Side-chain replacements in a nanobody modelled against a Balneolaceae Ni/Fe hydrogenase

The target sequence, from a Balneolaceae Ni/Fe hydrogenase: MEKFLLIGVGNSGRADDGLGWLFLDEIKKRYPGIFITEYRYQLQVEDAELISHYDSVLFIDATQEKIPGGCALRPCESSGSFFYSSHLQSPEAIVYLSEELYGRTPVACTLHICGYEWELGEKPEKTALENLERALQLFHDTFFENAGPAIYKQKTEPVTL

The starting nanobody: QVQLVESGGGLVQAGGSLRLSCAASGSIGNIVVMGWYRQAPGKQRELVATIDILRSTNYADSVKGRFTISRDNAKNTVYLQMNSLKPEDTAVYYCRHRVAEYGRTTNYWGQGTQVTVSS

A model of the two together, with the target as the first chain:
Amino acid sequence: MEKFLLIGVGNSGRADDGLGWLFLDEIKKRYPGIFITEYRYQLQVEDAELISHYDSVLFIDATQEKIPGGCALRPCESSGSFFYSSHLQSPEAIVYLSEELYGRTPVACTLHICGYEWELGEKPEKTALENLERALQLFHDTFFENAGPAIYKQKTEPVTL
Amino acid sequence: QVQLVESGGGLVQAGGSLRLSCAASGSIGNIVVMGWYRQAPGKQRELVATIDILRSTNYADSVKGRFTISRDNAKNTVYLQMNSLKPEDTAVYYCRHRVAEYGRTTNYWGQGTQVTVSS
């Protein structure tokens, strides 16, 4: 069994910045006991050690970027240039540190979910929740077909009566 | 739109090897799954192998241990190394890319390349 880790990143207290955590909440509801999940307020250097024990990592985070269709799944490549600044603990920096400090680099990608409301105390915006559903569908379409014989693909095909 | 071009097919003796490749061109979004399918005469198209954006793989039971799928994201190219070929592997091989766009996925198919394995 390949070890696959899901890391949801959120900034507590800000509406759509919680989308990464909401994504994980939905994953646990829809696929109970199947996926290993970790919730993070922000990525930390210690996460480089954590991910070094996994074959694959998916980071899930809200973005202010305007992405056609409201979400995107993108490769996460190791980058030493972000390491020098130490200003942000990006997924790319964590992957770089995993290689540099522990001699292991998981294969990683990031699922970006577009958000629109970032104010303290606000509820997630309706369009952002629609993007969350699209991100869940993209996750299913990408990983379940490839993770084994069509268990969840069978569940998504309509039964015509 | 994405265009897929297969190469590497041909005629080979049983026990031989072939390497298929499929390059994507055109305006390309995120290619989240790449794969190979095949169709023998009189049969339905069947899955051979897939590889996702995290390089996790899935193989048909009939090819496990003999075929290896790989991808090169920089070239938007998928490969199928086919070893220990059998006459039963004779088919048209199609590459498929699943591309994420506009919050959904779209499958793009190549035109196919013939693989013929003689005894």

The site combined a largely hydrophobic patch, including the target's strand residues Phe4, Leu73, Val107 and Cys109 and helical Phe143, with a polar stretch around Asp141, Glu145 and Asn146. The nanobody's CDR2 lay over the patch, CDR1 reached Leu73 and Thr142, and CDR3 offered Arg96 and Arg98 to Glu145. Both chains are numbered sequentially, not by an antibody scheme.

All structures and binding outcomes here were computed from models, not measured. Each mutant was made from, and compared with, the best design so far, called the template. Every replacement was in the nanobody.

The first mutant was S56F, in CDR2, where the nanobody's serine hydrogen-bonded to the target's Glu2. Relative to the starting design, it made the predicted interaction stronger, and it became the template. The ring lay against the target's Glu2, Phe4, Ser56 and Tyr152, while framework Tyr37 gained a hydrogen bond to Asn146. Covering this partly aromatic surface was probably worth more than the serine's hydrogen bond.

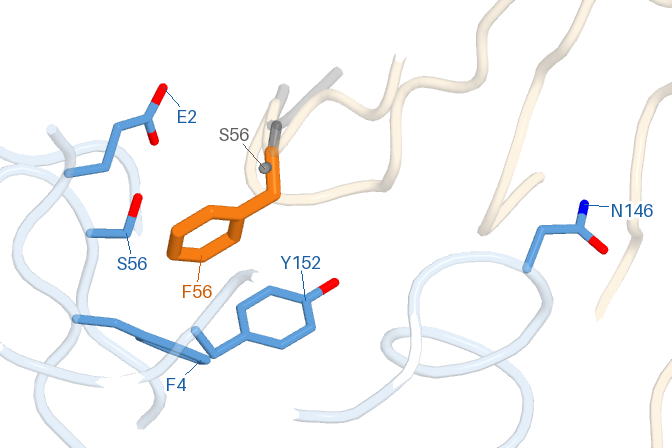
S56F near the target's Glu2, Phe4, Ser56 and Tyr152, with the old side chain gray, the new one orange and target residues blue. Only one of the repeated predictions is pictured each time, with dashes for its possible hydrogen bonds; some don't hold up in repeat predictions, and the text doesn't count them.

L54Y replaced a CDR2 leucine that sat among the target's Phe4, Ser56, Val107, Ala108, Cys109 and Phe143. Grafting it onto the template greatly loosened the modelled grip, and it was dropped. The mutant could not be placed reliably on the target. Presumably so enclosed a pocket had neither room for the ring nor a partner for its hydroxyl.

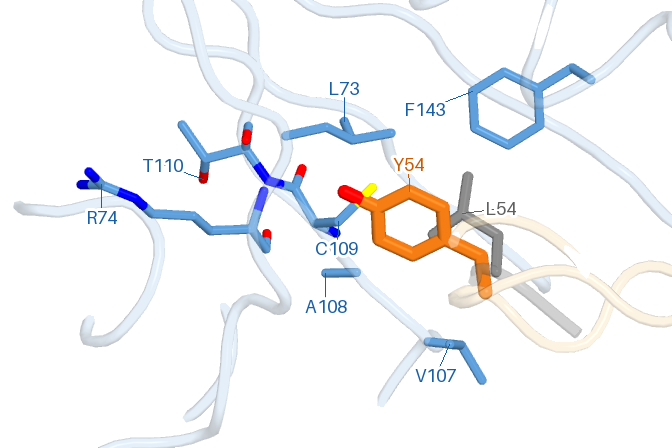
L54Y laid onto the earlier design's pose, with the target's Val107, Ala108, Cys109 and Phe143.

D52N changed a CDR2 aspartate that touched the target's Phe143 and hydrogen-bonded to Tyr152. With it, the nanobody was predicted to bind much more tightly, and the replacement was kept. Asparagine stayed against Phe143 but gave up the hydrogen bond; elsewhere, the nanobody's Val33 reached Glu145 and its Ile53 left Phe143. These shifts hardly explain so large a gain. More likely, a negative charge had been costly beside an aromatic ring on an acidic surface, and the amide removed it while preserving the shape.

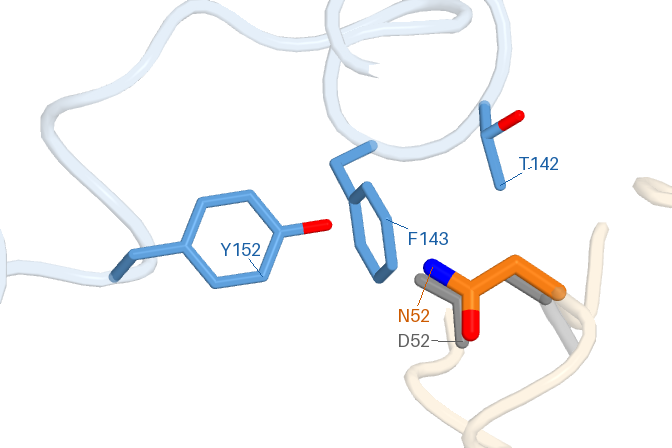
D52N with the target's Thr142, Phe143 and Tyr152.

In CDR3, R98K exchanged an arginine that hydrogen-bonded to the backbone of the target's Asp141 and formed a salt bridge with Glu145. The computed interaction was about as strong as before, so the template kept arginine. Lysine made both of the same bonds, suggesting that either long, positively charged side chain could serve.

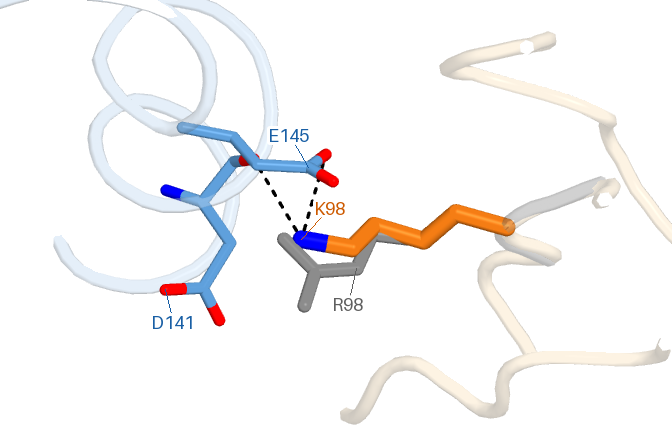
R98K with the target's Asp141 and Glu145.

I53L altered the CDR2 isoleucine resting on the target's Leu73, Arg74 and Pro75. It loosened the predicted grip and was set aside. Leucine retained only Leu73, and the nanobody's Val33 lost touch with Glu145. Since the two side chains are isomers, the fit seemed to depend on where the chain branched.

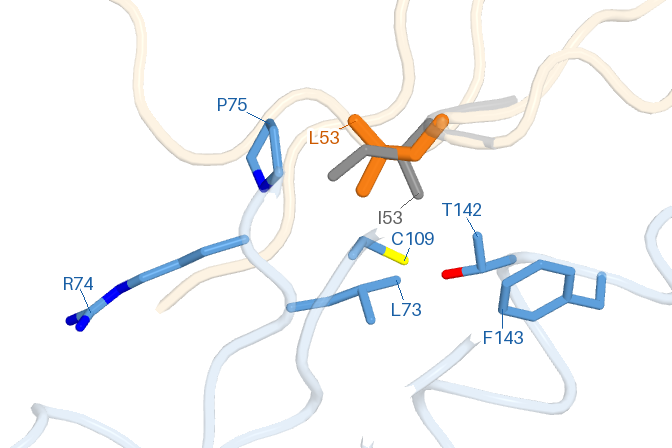
I53L with the target's Leu73, Arg74 and Pro75.

V33K replaced the CDR1 valine lying against the target's Thr142 and Glu145. This mutant appeared in the model to bind less tightly and was not retained. Lysine hydrogen-bonded to the backbone of Asp141, Thr142 and Phe144 and formed a salt bridge with Glu145. However, the nanobody's Arg98 lost its own bridge to that glutamate, and Tyr37 its bond to Asn146. The lysine may simply have competed for an existing partner while paying to shed its water.

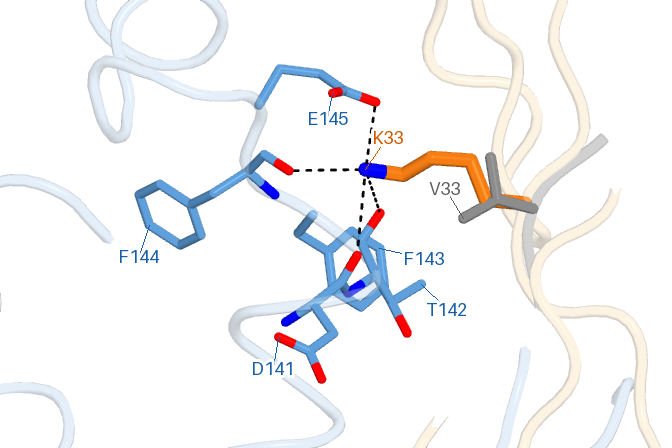
V33K with the target's Asp141, Thr142, Phe144 and Glu145.

T105Y changed a CDR3 threonine hydrogen-bonded to the target's Asp141. The predicted interaction became weaker, and threonine stayed. Tyrosine also bonded to Asp141 and leaned against it and Leu138, but the nanobody's Asn30, Val33 and Tyr37 each lost a contact. Accommodating the ring may have disturbed the seating of the rest of the nanobody.

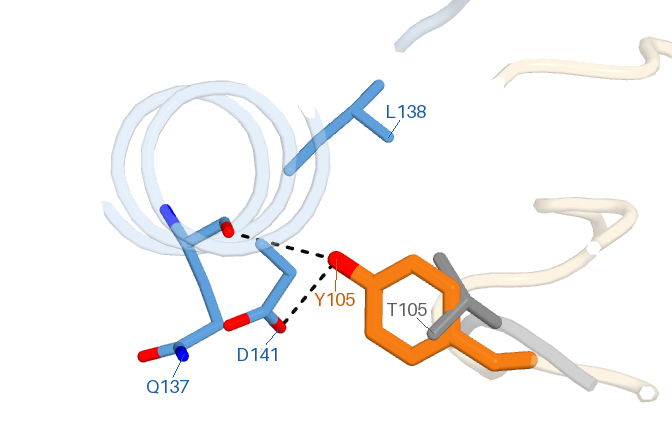
T105Y with the target's Gln137, Leu138 and Asp141.

N58S shortened a CDR2 asparagine that only grazed the target's Asn146 and Ala147. It left the modelled grip essentially unchanged and was not adopted. Serine made no consistent contact with the target, so the asparagine had probably been contributing little.

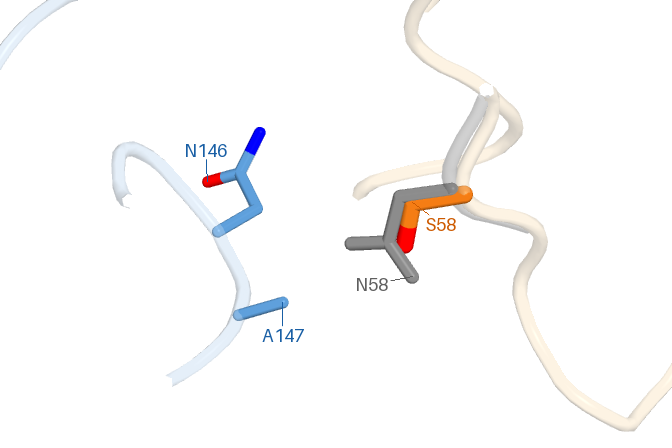
N58S with the target's Asn146 and Ala147.

F56E replaced the nanobody's Phe56, which now covered the target's Glu2, Phe4, Ser56, Phe143 and Tyr152. The mutant was predicted to bind far less tightly and was discarded. Glutamate hydrogen-bonded to the target's Ser56 and Tyr152, but it left Phe4 and Phe143 and brought its charge close to Glu2. Lost aromatic packing and repulsion probably both contributed.

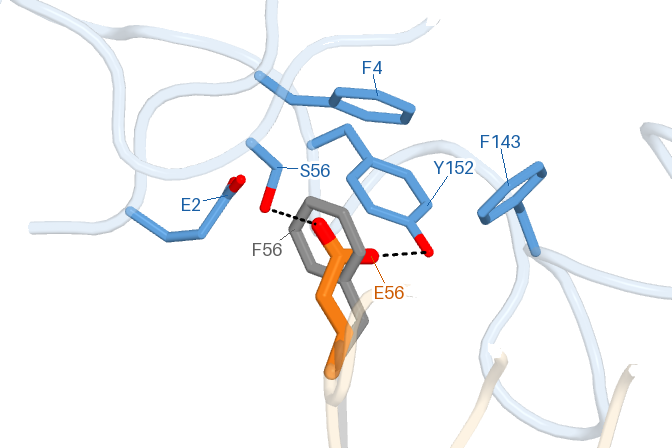
F56E with the target's Glu2, Phe4, Ser56, Phe143 and Tyr152.

N52Y put a ring where the nanobody's Asn52 touched the target's Phe143. Relative to the template, it made the predicted interaction much weaker, and asparagine remained. No dependable binding arrangement emerged. Tyrosine is neutral too, so lacking a charge was apparently not enough; the side chain probably also had to be small.

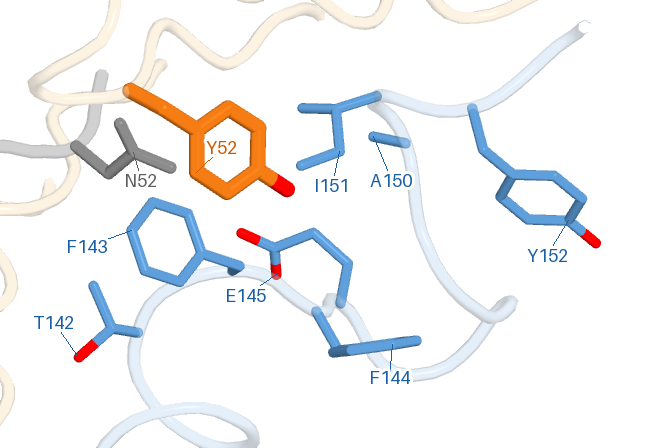
N52Y with the target's Thr142, Phe143, Phe144 and Tyr152.

V32I added a carbon to the CDR1 valine touching the target's Leu73 and Thr142. It improved the modelled grip and joined the template. Isoleucine lay along the helix, against Leu138, Asp141 and Thr142, and no longer met Leu73. The nanobody's Asn52 gained a hydrogen bond to the Thr142 backbone, Thr50 replaced Tyr37 in bonding to Asn146, and Ala100 left Leu138. The extra bulk plausibly settled the nanobody more snugly against the helix.

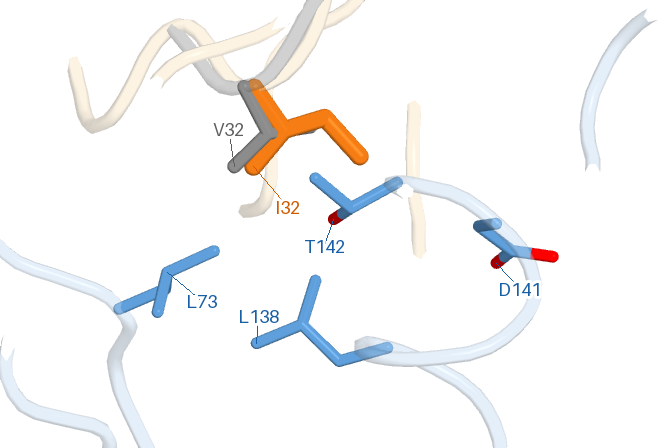
V32I with the target's Leu73, Leu138, Asp141 and Thr142.

F56E was then made on this new template, whose Phe56 still covered the target's Glu2, Phe4, Ser56, Phe143 and Tyr152. Predicted binding was again far weaker, and the ring was kept. This time the model gave no trustworthy placement, consistent with an acid being ill suited here in either background.

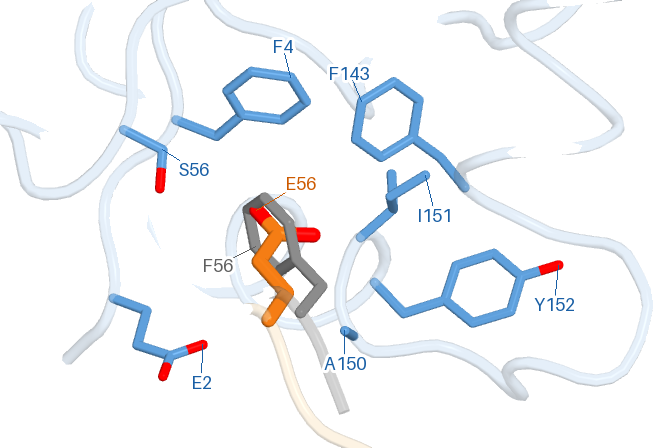
F56E in the Ile32 background, with the target's Glu2, Phe4, Phe143 and Tyr152.

G103L gave a side chain to a CDR3 glycine that just brushed the target's Pro68 and Gly69. It made the computed interaction much weaker and was rejected. Leucine touched the target's Gly69 and Arg134, which does not explain the loss. The loop may have needed a backbone conformation that glycine adopts more readily.

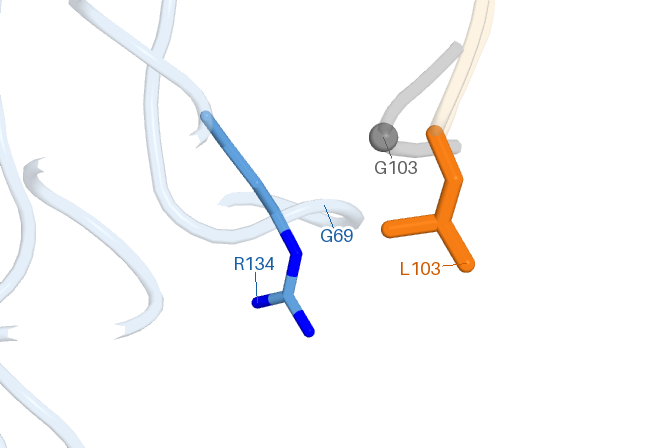
G103L with the target's Gly69 and Arg134.

N58F returned to the nanobody's Asn58, which by now rested against the target's Asn146. Grafting it onto the template improved the predicted grip, and it was carried forward. Phenylalanine had the same partner, so the contacts alone say little. A broad ring may have covered Asn146 more fully than asparagine or serine could.

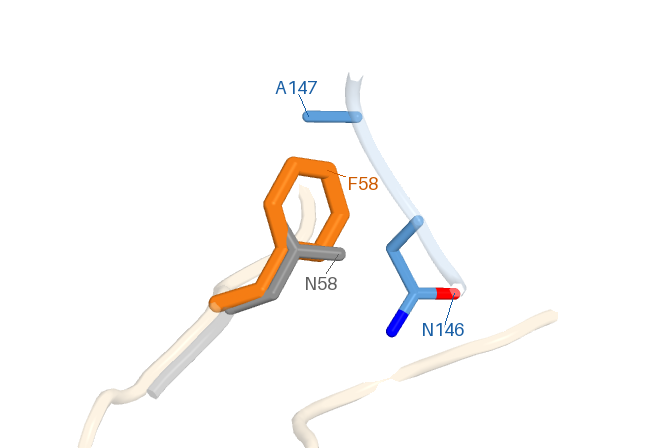
N58F with the target's Asn146 and Ala147.

R98P removed the CDR3 arginine, which now formed salt bridges with the target's Asp141 and Glu145 as well as bonding to the Asp141 backbone. The nanobody appeared in the model to bind far less tightly, and arginine was retained. Proline held no lasting contact, the nanobody's Ile32 moved from Leu138 and Asp141 to Leu73, and its Asn30 lost a hydrogen bond to the Leu73 backbone. Given that lysine was tolerated, losing the positive charge was a likely cause, although proline may also have distorted the loop.

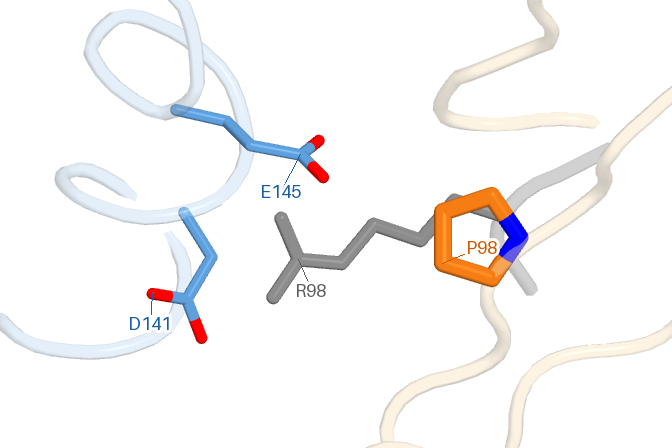
R98P with the target's Asp141 and Glu145.

I53G stripped away the nanobody side chain lying against the target's Leu73, Pro75 and Cys109. The predicted interaction was much weaker, and the template stood. The model could not settle on a bound position. Glycine presumably left a hydrophobic gap and a more mobile CDR2, a harsher change than the altered shape of leucine.

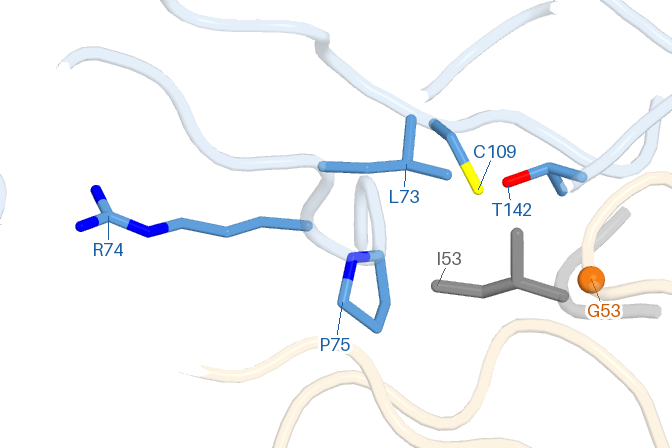
I53G with the target's Leu73, Pro75 and Cys109.

The best design overall was V32I+D52N+S56F+N58F. It was predicted to bind far more tightly than the starting nanobody, and its interface was modelled with confidence.

Its sequence: QVQLVESGGGLVQAGGSLRLSCAASGSIGNIIVMGWYRQAPGKQRELVATINILRFTFYADSVKGRFTISRDNAKNTVYLQMNSLKPEDTAVYYCRHRVAEYGRTTNYWGQGTQVTVSS

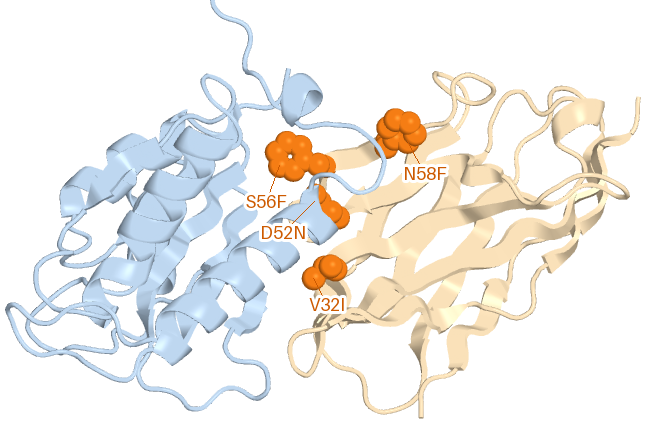
The final complex, with the target pale blue, the nanobody pale orange and the side chains that differ from the start as orange spheres.

For this target, the predictions favored a closely fitted, mostly hydrophobic CDR2. That meant a small neutral amide at nanobody position 52 beside the target's Phe143, isoleucine at 53 against Leu73 and Pro75, and leucine at 54 in the pocket lined by Phe4, Val107 and Cys109. Phenylalanine was preferred at 56, over Phe4 and Tyr152, and at 58, against Asn146. Along the target's helix, they favored isoleucine at 32 and arginine or lysine at 98, facing Asp141 and Glu145. The nanobody's Arg96 also paired with Glu145, though it was never varied.

The predictions argued against acids at 52 and 56, tyrosine at 52, 54 or 105, and a competing lysine at 33. They also disfavored reshaping or removing Ile53, proline at 98, and leucine in place of Gly103. New hydrogen bonds and salt bridges did not by themselves improve predicted binding; the gains came instead from removing an apparently misplaced charge and adding nonpolar bulk where there seemed to be room.